Student: The target is a GAF domain-containing protein from Saccharopolyspora.

Target sequence: MAAVVDCSALLRAAAPEAASAGVVVVTGGEPDLRCCTDRRARQLDLVQFLLGSGPCVEAARGCTARANTTEIRTHWPDFALCARTLHVHSFLCAPLLLDDEVVATLDLYGDRSYAFDRIDEHRMAGLAGAATAALRRGAAPLAPPRRRRTLR

Starting minibinder: GPEELRRRKNEAWGAALPIIREKLAAYVEAQRRQGPDPEPSPPIIELFEQATDQLDRAHELFGQLREALRREAAQ

This is the structural model for those sequences.
């Protein structure tokens, strides 16, 4: 059974500005990293939930957080130390919604400041929608998935 | 099923989280003592790697557990 394989590939193709990216499901009491492009994305996502602080935690509360190094140091100083060690300088984290409930976060991390200036609200909504659709396909295998007969 | 998976994940996180949090706190304190905005020194990087290596192992275990329970439910 495939988990969220398409989500990782989607992230790499759709957000080339992100040096690292991940998707964390937040409905289960503990964060569940379902998709990441690399180890750094995993570290960044999970460290924020352990600290209880960071743009990914803000997104889990329903608020898109867009930040560069200066904003991270101001708003989330403990996380900023971790981000510095991981050489990440820009952040875009957004809630993924199902029926108006936050079910996950989409988290983008850049190697330079202002990496996500070209990701406007329309493009972000498209990325969020695609990630949400991918999560739905992999969330609950109640019956064997019927992927498509033509691609087999 | 899904309730059992969640319970087992919560138990494993509960055992691992205090240890990982303690190592992250040690890292944060050590980095702050270096003063404003210095590059982290190798010993400080090692503290961070100790914490995140444990986090990686916990996350990998949770993935394996989820997959095993899914295979069990599919039988």
């Amino acid at each position: 059974m495939a988990a969220v394989v398409d989500c990782s590939a989607l992230l790499r193709a759709a957000a080339p500005e992100a040096a690292s990216a991940g998707v964390v499901v937040v409905t289960g009491g503990e964060p569940d990293l379902r998709c990441c492009t690399d180890r750094r994305a995993r570290q960044l996502d999970l460290v924020q939930f352990l600290l209880g602080s960071g743009p990914c935690v803000e997104a889990a509360r329903g608020c898109t957080a867009r930040a560069n190094t200066t904003e991270i140091r101001t708003h989330w100083p403990d996380f900023a130390l971790c981000a510095r060690t991981l050489h990440v300088h820009s952040f875009l984290c957004a809630p993924l919604l199902l029926d108006d409930e936050v079910v996950a976060t989409l988290d983008l991390y850049g190697d330079r400041s202002y990496a996500f200036d070209r990701i406007d609200e329309h493009r972000m909504a498209g990325l969020a929608g695609a990630a949400t659709a991918a999560l739905r396909r992999g969330a609950a295998p109640l019956a064997p998935p019927r992927r498509r007969r033509t691609l087999r | 099923g899904p309730e059992e998976l969640r319970r087992r994940k919560n138990e494993a996180w509960g055992a691992a989280l205090p240890i990982i949090r303690e190592k992250l706190a040690a890292y944060v304190e050590a980095q702050r003592r270096q003063g404003p905005d210095p590059e982290p020194s190798p010993p400080i990087i090692e503290l961070f790697e100790q914490a995140t290596d444990q986090l990686d192992r916990a996350h990998e275990l949770f993935g394996q557990l989820r997959e095993a329970l899914r295979r069990e439910a599919a039988q």

Tutor: All the structures and binding effects here are computed predictions, not measurements.

Student: The first trial is Leu55Pro. In the binder's second helix, Leu55 rests against target Leu46 and Leu50. Is the target predicted to be bound less tightly?

Tutor: Yes, much less tightly, and no reliable bound arrangement emerges. Proline probably both disrupts the helix and removes hydrophobic packing. We keep the starting design.

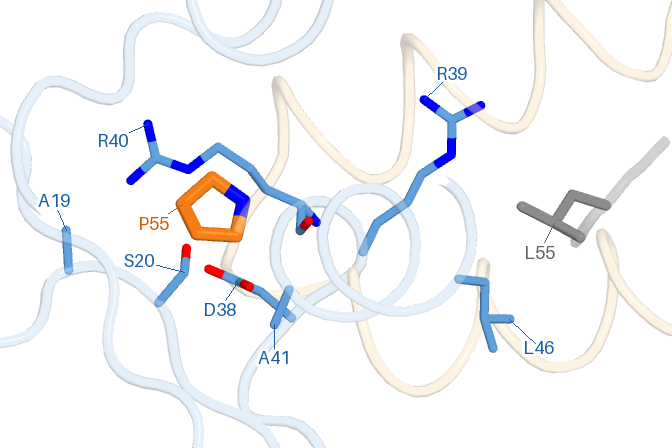
Leu55Pro is overlaid on the earlier pose, with the old side chain gray, the new one orange, and target residues including Arg39 and Leu46 blue. These views use one predicted model apiece and draw its polar contacts as dashes; a bond that most other predictions lack is treated as absent in the text.

Student: Binder Val28, in the first helix, contacts target Leu81, while loop residue Glu39 forms a salt bridge with target Arg84. How do the predictions sort Val28Thr+Glu39Asp: stronger binder, weaker binder, or no change?

Tutor: Stronger binder, making it the best design so far. Thr28 has no lasting contact and Asp39 only grazes Arg84, but the binder shifts, bringing its Trp13, Ile20 and Leu24 against target Phe49, Val47 and Asp78. That may outweigh the contacts lost, though neither mutation can be credited alone.

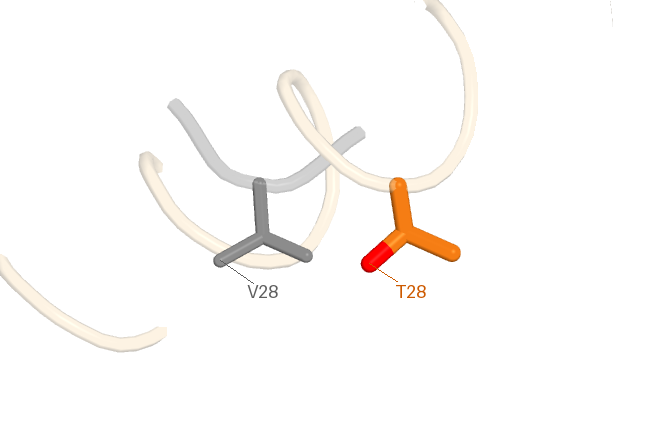
Val28Thr is shown with the old binder overlaid on the new pose and no target residue close enough to draw.

Student: Next is Lys9Val+Tyr27Asp+Gln75Tyr. In the binder's first helix, Lys9 pairs with target Glu30 and Tyr27 touches target Leu81; terminal Gln75 has no regular partner. Would swapping to this variant improve predicted binding?

Tutor: No, it's a major setback, with no dependable placement on the target. Putting a charge beside Leu81 or losing the salt bridge could be responsible.

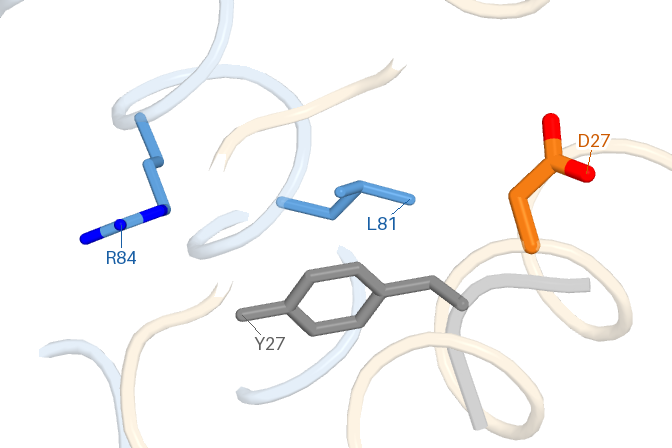
Tyr27Asp is shown with target Leu81 and Arg84.

Student: In the best design so far, binder Leu55 contacts target Leu46 and Val47. Is Leu55Arg expected to increase affinity?

Tutor: No, a large decrease is expected, and the binding mode becomes uncertain. Arginine suits helices, so the likely problem is a long, charged side chain on a hydrophobic patch.

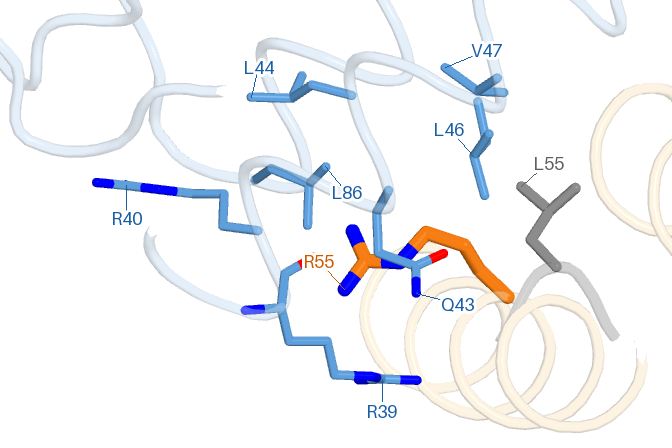
Leu55Arg is overlaid on the earlier pose near target Gln43, Leu46 and Val47.

Student: Pro40, in the binder's loop, just brushes target Arg84. Pro40Asn: keep or toss?

Tutor: Toss; predicted binding worsens. Asn40 finds no stable partner, and binder Asp37 loses its salt bridge to target Arg73 and its backbone hydrogen bond to Arg84. Proline's rigidity may hold the loop in position.

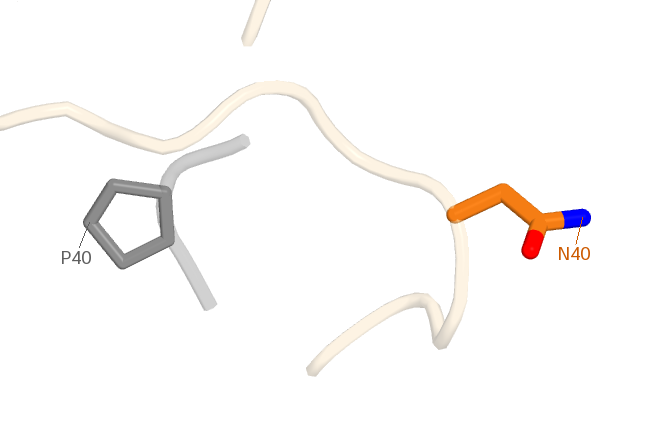
Pro40Asn is shown with the old binder overlaid on the new pose and no target residue within drawing range.

Student: Binder Tyr27 touches target Leu81, and His59, in the second helix, lies against target Leu33 and Arg42. Is modelled binding lost with Tyr27Phe+His59Met?

Tutor: No, it's gained, and both mutations carry forward. Phe27 contacts target Leu81 and Cys82, while Met59 reaches target Leu46. The binder shifts, its Ile20 and Arg21 engaging target Leu50 as Trp13 leaves it. Better hydrophobic matching is plausible, but the two contributions aren't separable.

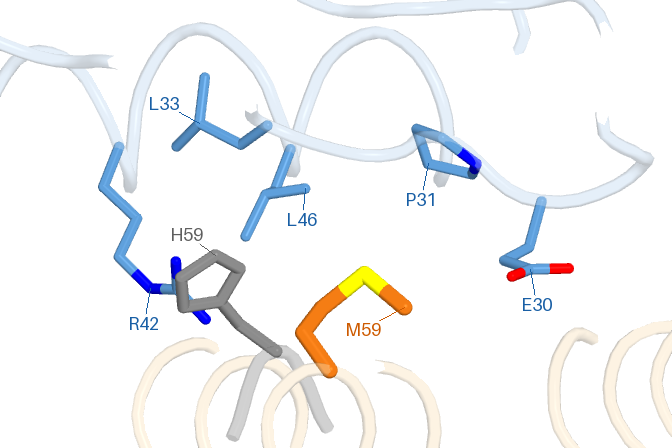
His59Met is shown with target Leu33, Arg42 and Leu46.

Student: Now Glu3Thr+Pro38Arg+Met59Asp. Binder Glu3 has no persistent contact, the backbone of loop residue Pro38 hydrogen-bonds to target Arg84, and Met59 touches target Leu46. Is the target predicted to be held less tightly?

Tutor: No, about equally tightly, so the best design so far stands. Thr3 stays unengaged and Arg38 preserves the backbone bond. Asp59 still touches Leu46 and pairs with target Arg42, but the binder shifts and its Glu49 loses a salt bridge to target Arg39. Gains and losses may cancel.

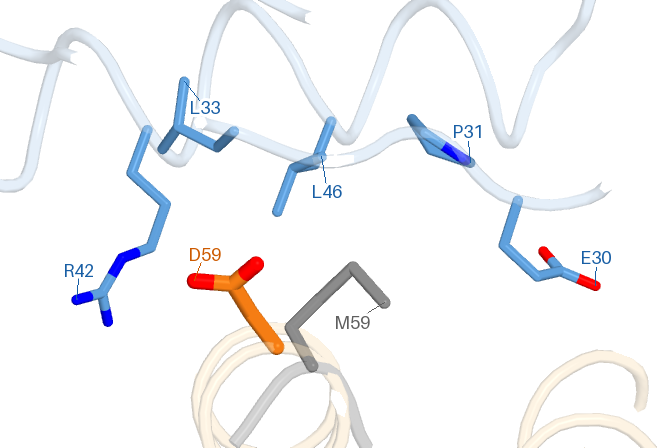
Met59Asp is shown with target Leu33, Arg42 and Leu46.

Student: Met59Leu alone replaces that same binder methionine beside target Leu46. Which bin: stronger, weaker, or no change?

Tutor: Weaker, by prediction. Leu59 still contacts Leu46, but binder Leu17 and Arg21 lose packing against target Leu50. Branched leucine may fit less easily than flexible methionine, so hydrophobicity alone seems insufficient here.

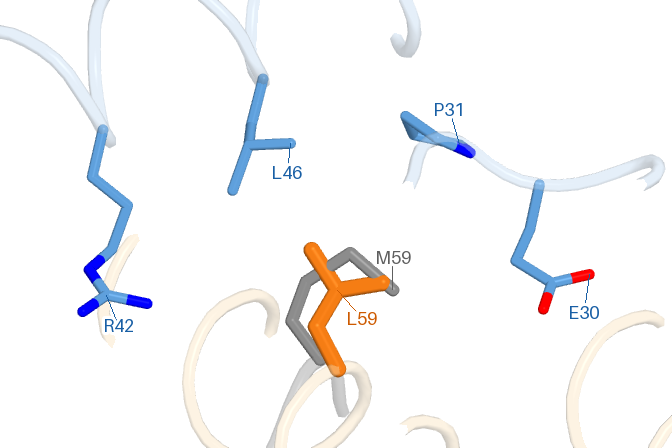
Met59Leu is shown with target Glu30, Pro31, Arg42 and Leu46.

Student: Binder Phe27 sits against target Leu81 and Cys82, and Pro38 has its backbone bond to target Arg84. Would Phe27Met+Pro38Tyr improve on the best design so far?

Tutor: No, a severe setback is predicted, with no convincing complex. Losing the ring at 27 or adding bulk to the loop might matter, but there are no trustworthy contacts to settle it.

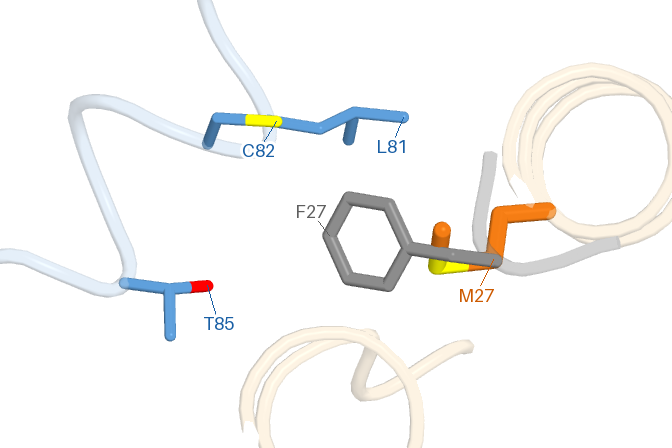
Phe27Met is shown with target Leu81, Cys82 and Thr85.

Student: In the binder's loop, Asp37 also hydrogen-bonds through its backbone to target Arg84. Is Asp37Phe expected to raise affinity?

Tutor: No, a decrease is expected. Phe37 leans on target Arg73, but the backbone bond disappears, and binder Arg66 loses its salt bridge to target Glu30. A small, acidic residue probably suits these two target arginines better.

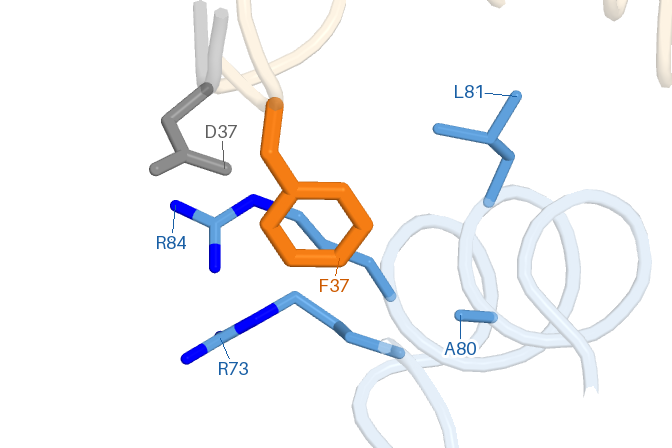
Asp37Phe is shown with target Arg73, Ala80, Leu81 and Arg84.

Student: Binder Arg6, in the first helix, has no consistent partner, while Leu55 contacts target Leu46 and Val47. Arg6Lys+Leu55Glu: keep or toss?

Tutor: Toss; predicted binding worsens sharply, leaving no well-defined pose. Leu55Glu is the likelier cause, since Arg6Lys is conservative and a charge at 55 fares badly on its own with arginine.

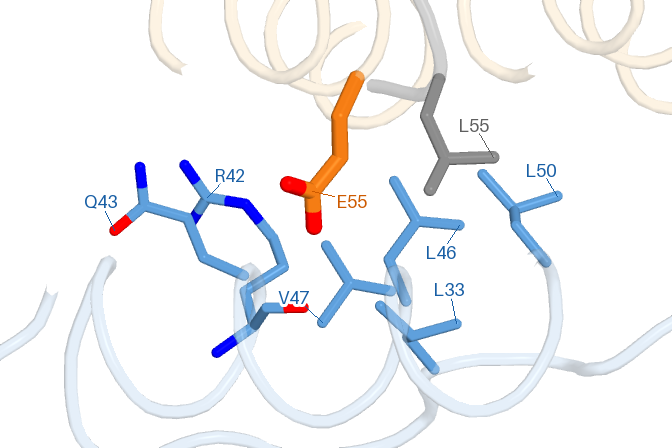
Leu55Glu is shown with target Leu46, Val47 and Leu50.

Student: In the best design so far, binder Asp37 and Asp39 both hold target Arg84, by a backbone hydrogen bond and a salt bridge respectively. Is binding lost with Asp37Ser+Asp39Ala?

Tutor: Yes, computed binding declines steeply. Ser37 keeps the backbone bond, but Ala39 scarcely reaches Arg84, and binder Arg66 loses contacts at target Glu30 and Asp32. Stripping negative charge from a loop facing arginines is a likely cause.

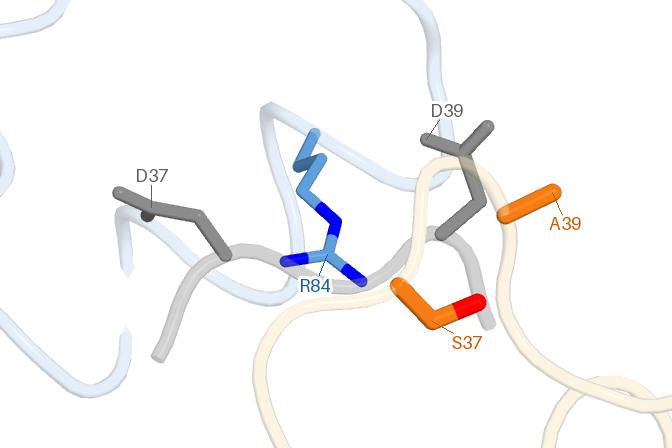
Asp37Ser+Asp39Ala is shown near target Arg84, with the old binder overlaid on the new pose.

Student: Binder Arg21, in the first helix, touches target Leu50 and hydrogen-bonds to its backbone. Arg66, in the second, forms salt bridges with target Glu30 and Asp32. Is Arg21Phe+Arg66Asn stronger, weaker, or unchanged?

Tutor: A weaker binder is predicted. Phe21 only skims Leu50, and Asn66 hardly meets Glu30. Both positions give up polar interactions, so either could explain the decline.

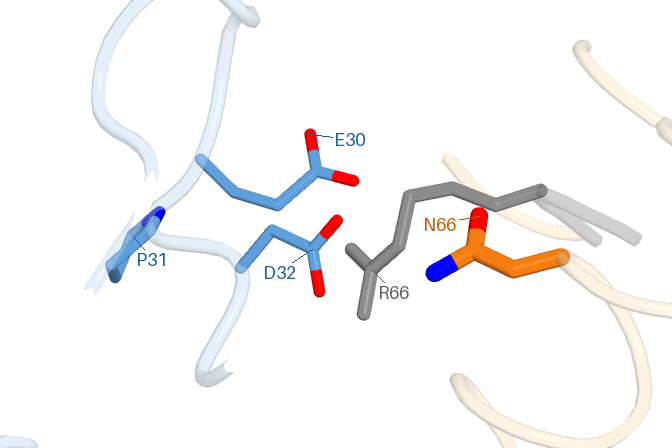
Arg66Asn is shown with target Glu30, Pro31 and Asp32.

Student: Asn10Tyr+Arg66His+Arg70Tyr changes that same partner of target Glu30 and Asp32, plus two helical binder positions without lasting contacts. Would adopting it improve our hit?

Tutor: No, it's a large predicted setback, and the binder has no clear placement. Shorter, mostly neutral histidine probably cannot replace the salt bridges, though the tyrosines may contribute too.

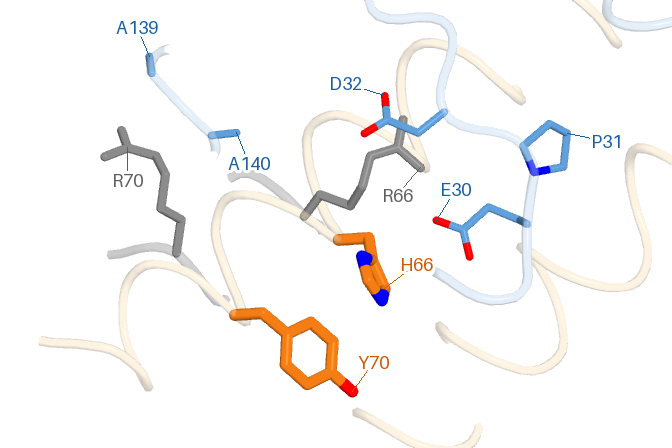
Arg66His+Arg70Tyr is overlaid on the earlier pose near target Glu30, Asp32, Ala139 and Ala140.

Student: Binder Ile20 touches target Leu50, Leu55 meets target Leu46 and Val47, and Met59 also meets Leu46. Would switching to Ile20Met+Leu55Pro+Met59Gln be an improvement?

Tutor: No, modelled binding is far weaker, with no credible docked structure. Leu55Pro alone does similar damage in the starting design, so this says little about its companions.

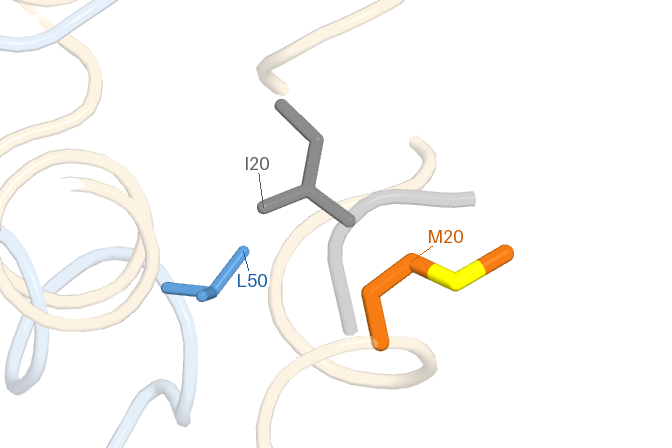
Ile20Met is overlaid on the earlier pose beside target Leu50.

Student: Phe62, in the binder's second helix, lies against target Glu30. Is Phe62Arg expected to increase affinity?

Tutor: Yes, an increase is expected, giving a new best design so far. Arg62 forms salt bridges with target Glu30 and Asp32, so charge complementarity probably helps. The binder also shifts: its Trp13 gains target Phe49 and Leu50, and its Ala16 reaches Leu50 as Arg21 lets go.

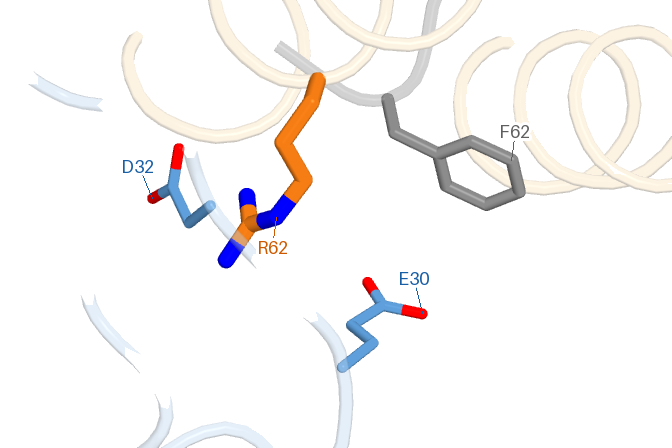
Phe62Arg is shown with target Glu30 and Asp32.

Student: Binder Phe27 now contacts target Leu81 and Arg84, and Arg62 has those salt bridges. Phe27Gln+Arg62His: keep or toss?

Tutor: Keep; predicted binding improves, and both carry forward. Gln27 touches Leu81 and hydrogen-bonds to its backbone. His62 rests against target Glu30 and Asp32 without salt bridges, while binder Arg6 pairs with Glu30 and binder Pro40 meets target Thr85. These additions may offset the lost bridges; histidine itself need not be helping.

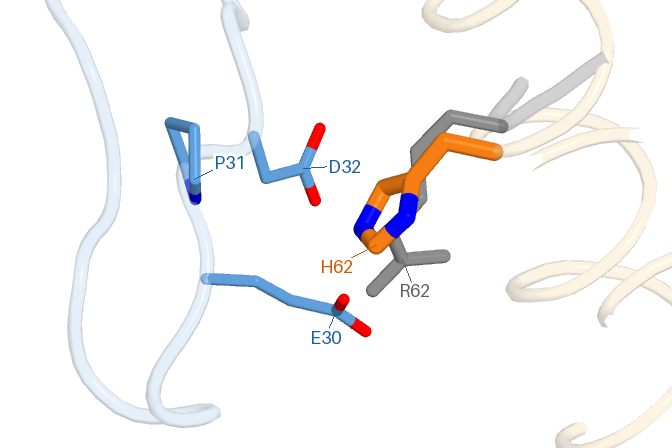
Arg62His is shown with target Glu30, Pro31 and Asp32.

Student: Binder Ile20 now contacts target Val47, Leu50 and Cys82, Pro38 grazes target Arg84, and His62 touches target Glu30 and Asp32. Is binding lost with Ile20Met+Pro38Val+His62Arg?

Tutor: No, a gain is predicted, and this becomes the best design so far. Met20 contacts only Leu50, Val38 makes a backbone hydrogen bond to Arg84, and Arg62 restores the salt bridges. Binder Phe48 and Leu55 also gain target Val47. Arginine's earlier success suggests it contributes, but this trial doesn't isolate it.

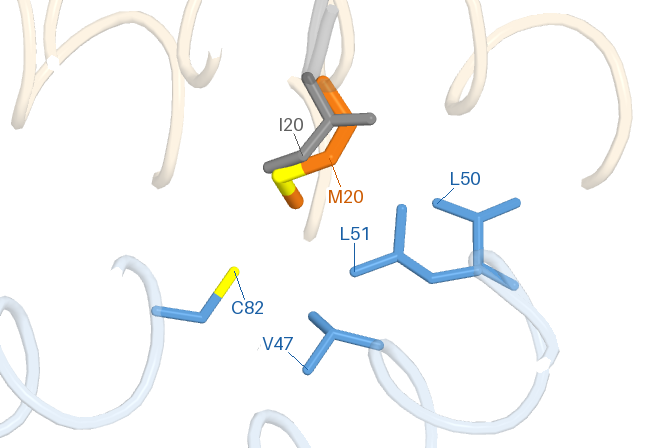
Ile20Met is shown with target Val47, Leu50, Leu51 and Cys82.

Student: Binder Gln27 hydrogen-bonds to the backbone of target Leu81, and Arg62 pairs with target Glu30 and Asp32. Will the target be bound less tightly after Gln27Phe+Arg62Ile?

Tutor: Yes, less tightly in the prediction, so neither stays. Phe27 contacts target Leu81 and Cys82, and Ile62 touches Glu30, but neither side chain can supply the polar bonds. That probably costs affinity, as may a shift that pulls binder Trp13 off target Leu46, Phe49 and Leu50.

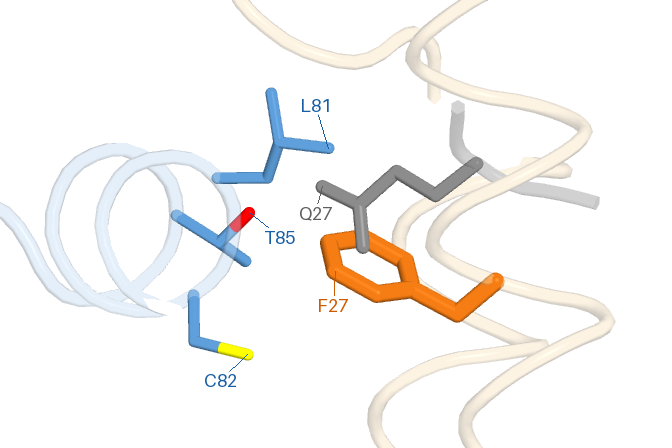
Gln27Phe is shown near target Leu81, Cys82 and Thr85, with the old binder overlaid on the new pose.

Student: Which design is best overall?

Tutor: The one carrying Ile20Met+Tyr27Gln+Val28Thr+Pro38Val+Glu39Asp+His59Met+Phe62Arg. It is predicted to bind far better than the start, with a confidently modelled interface.

Final sequence: GPEELRRRKNEAWGAALPIMREKLAAQTEAQRRQGPDVDPSPPIIELFEQATDQLDRAMELRGQLREALRREAAQ

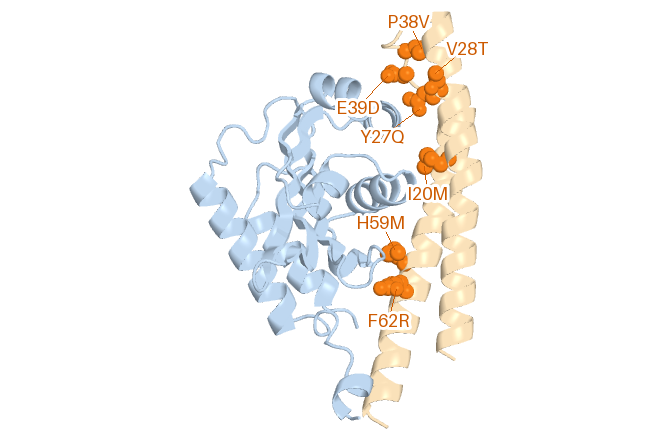
The final complex is shown with the target pale blue, the binder pale orange, and side chains that differ from the start as orange spheres.

Student: What does this target want from a binder?

Tutor: The predictions favor a hydrophobic center flanked by matching charges. Binder Trp13, Leu17, Met20, Phe48, Leu55 and Met59 cover the patch around target Leu46, Val47 and Leu50. Leucine is favored at 55, whereas methionine beats leucine at 59. At binder position 27, glutamine offers both packing and a hydrogen bond to target Leu81, although its effect is never isolated.

Around that center, binder Arg62 and Arg66 complement target Glu30 and Asp32. Binder Asp37 and Asp39 face target Arg73 and Arg84 from a loop that Pro40 probably steadies. Binder Glu49, Asp53 and Asp56 pair with target Arg39, and Asp56 also with Arg42, though no trial tests them.

The predictions argue against proline or charge at 55, removing the loop's acids or Pro40, and trading the polar bonds at 27 and 62 together for hydrophobic contact alone.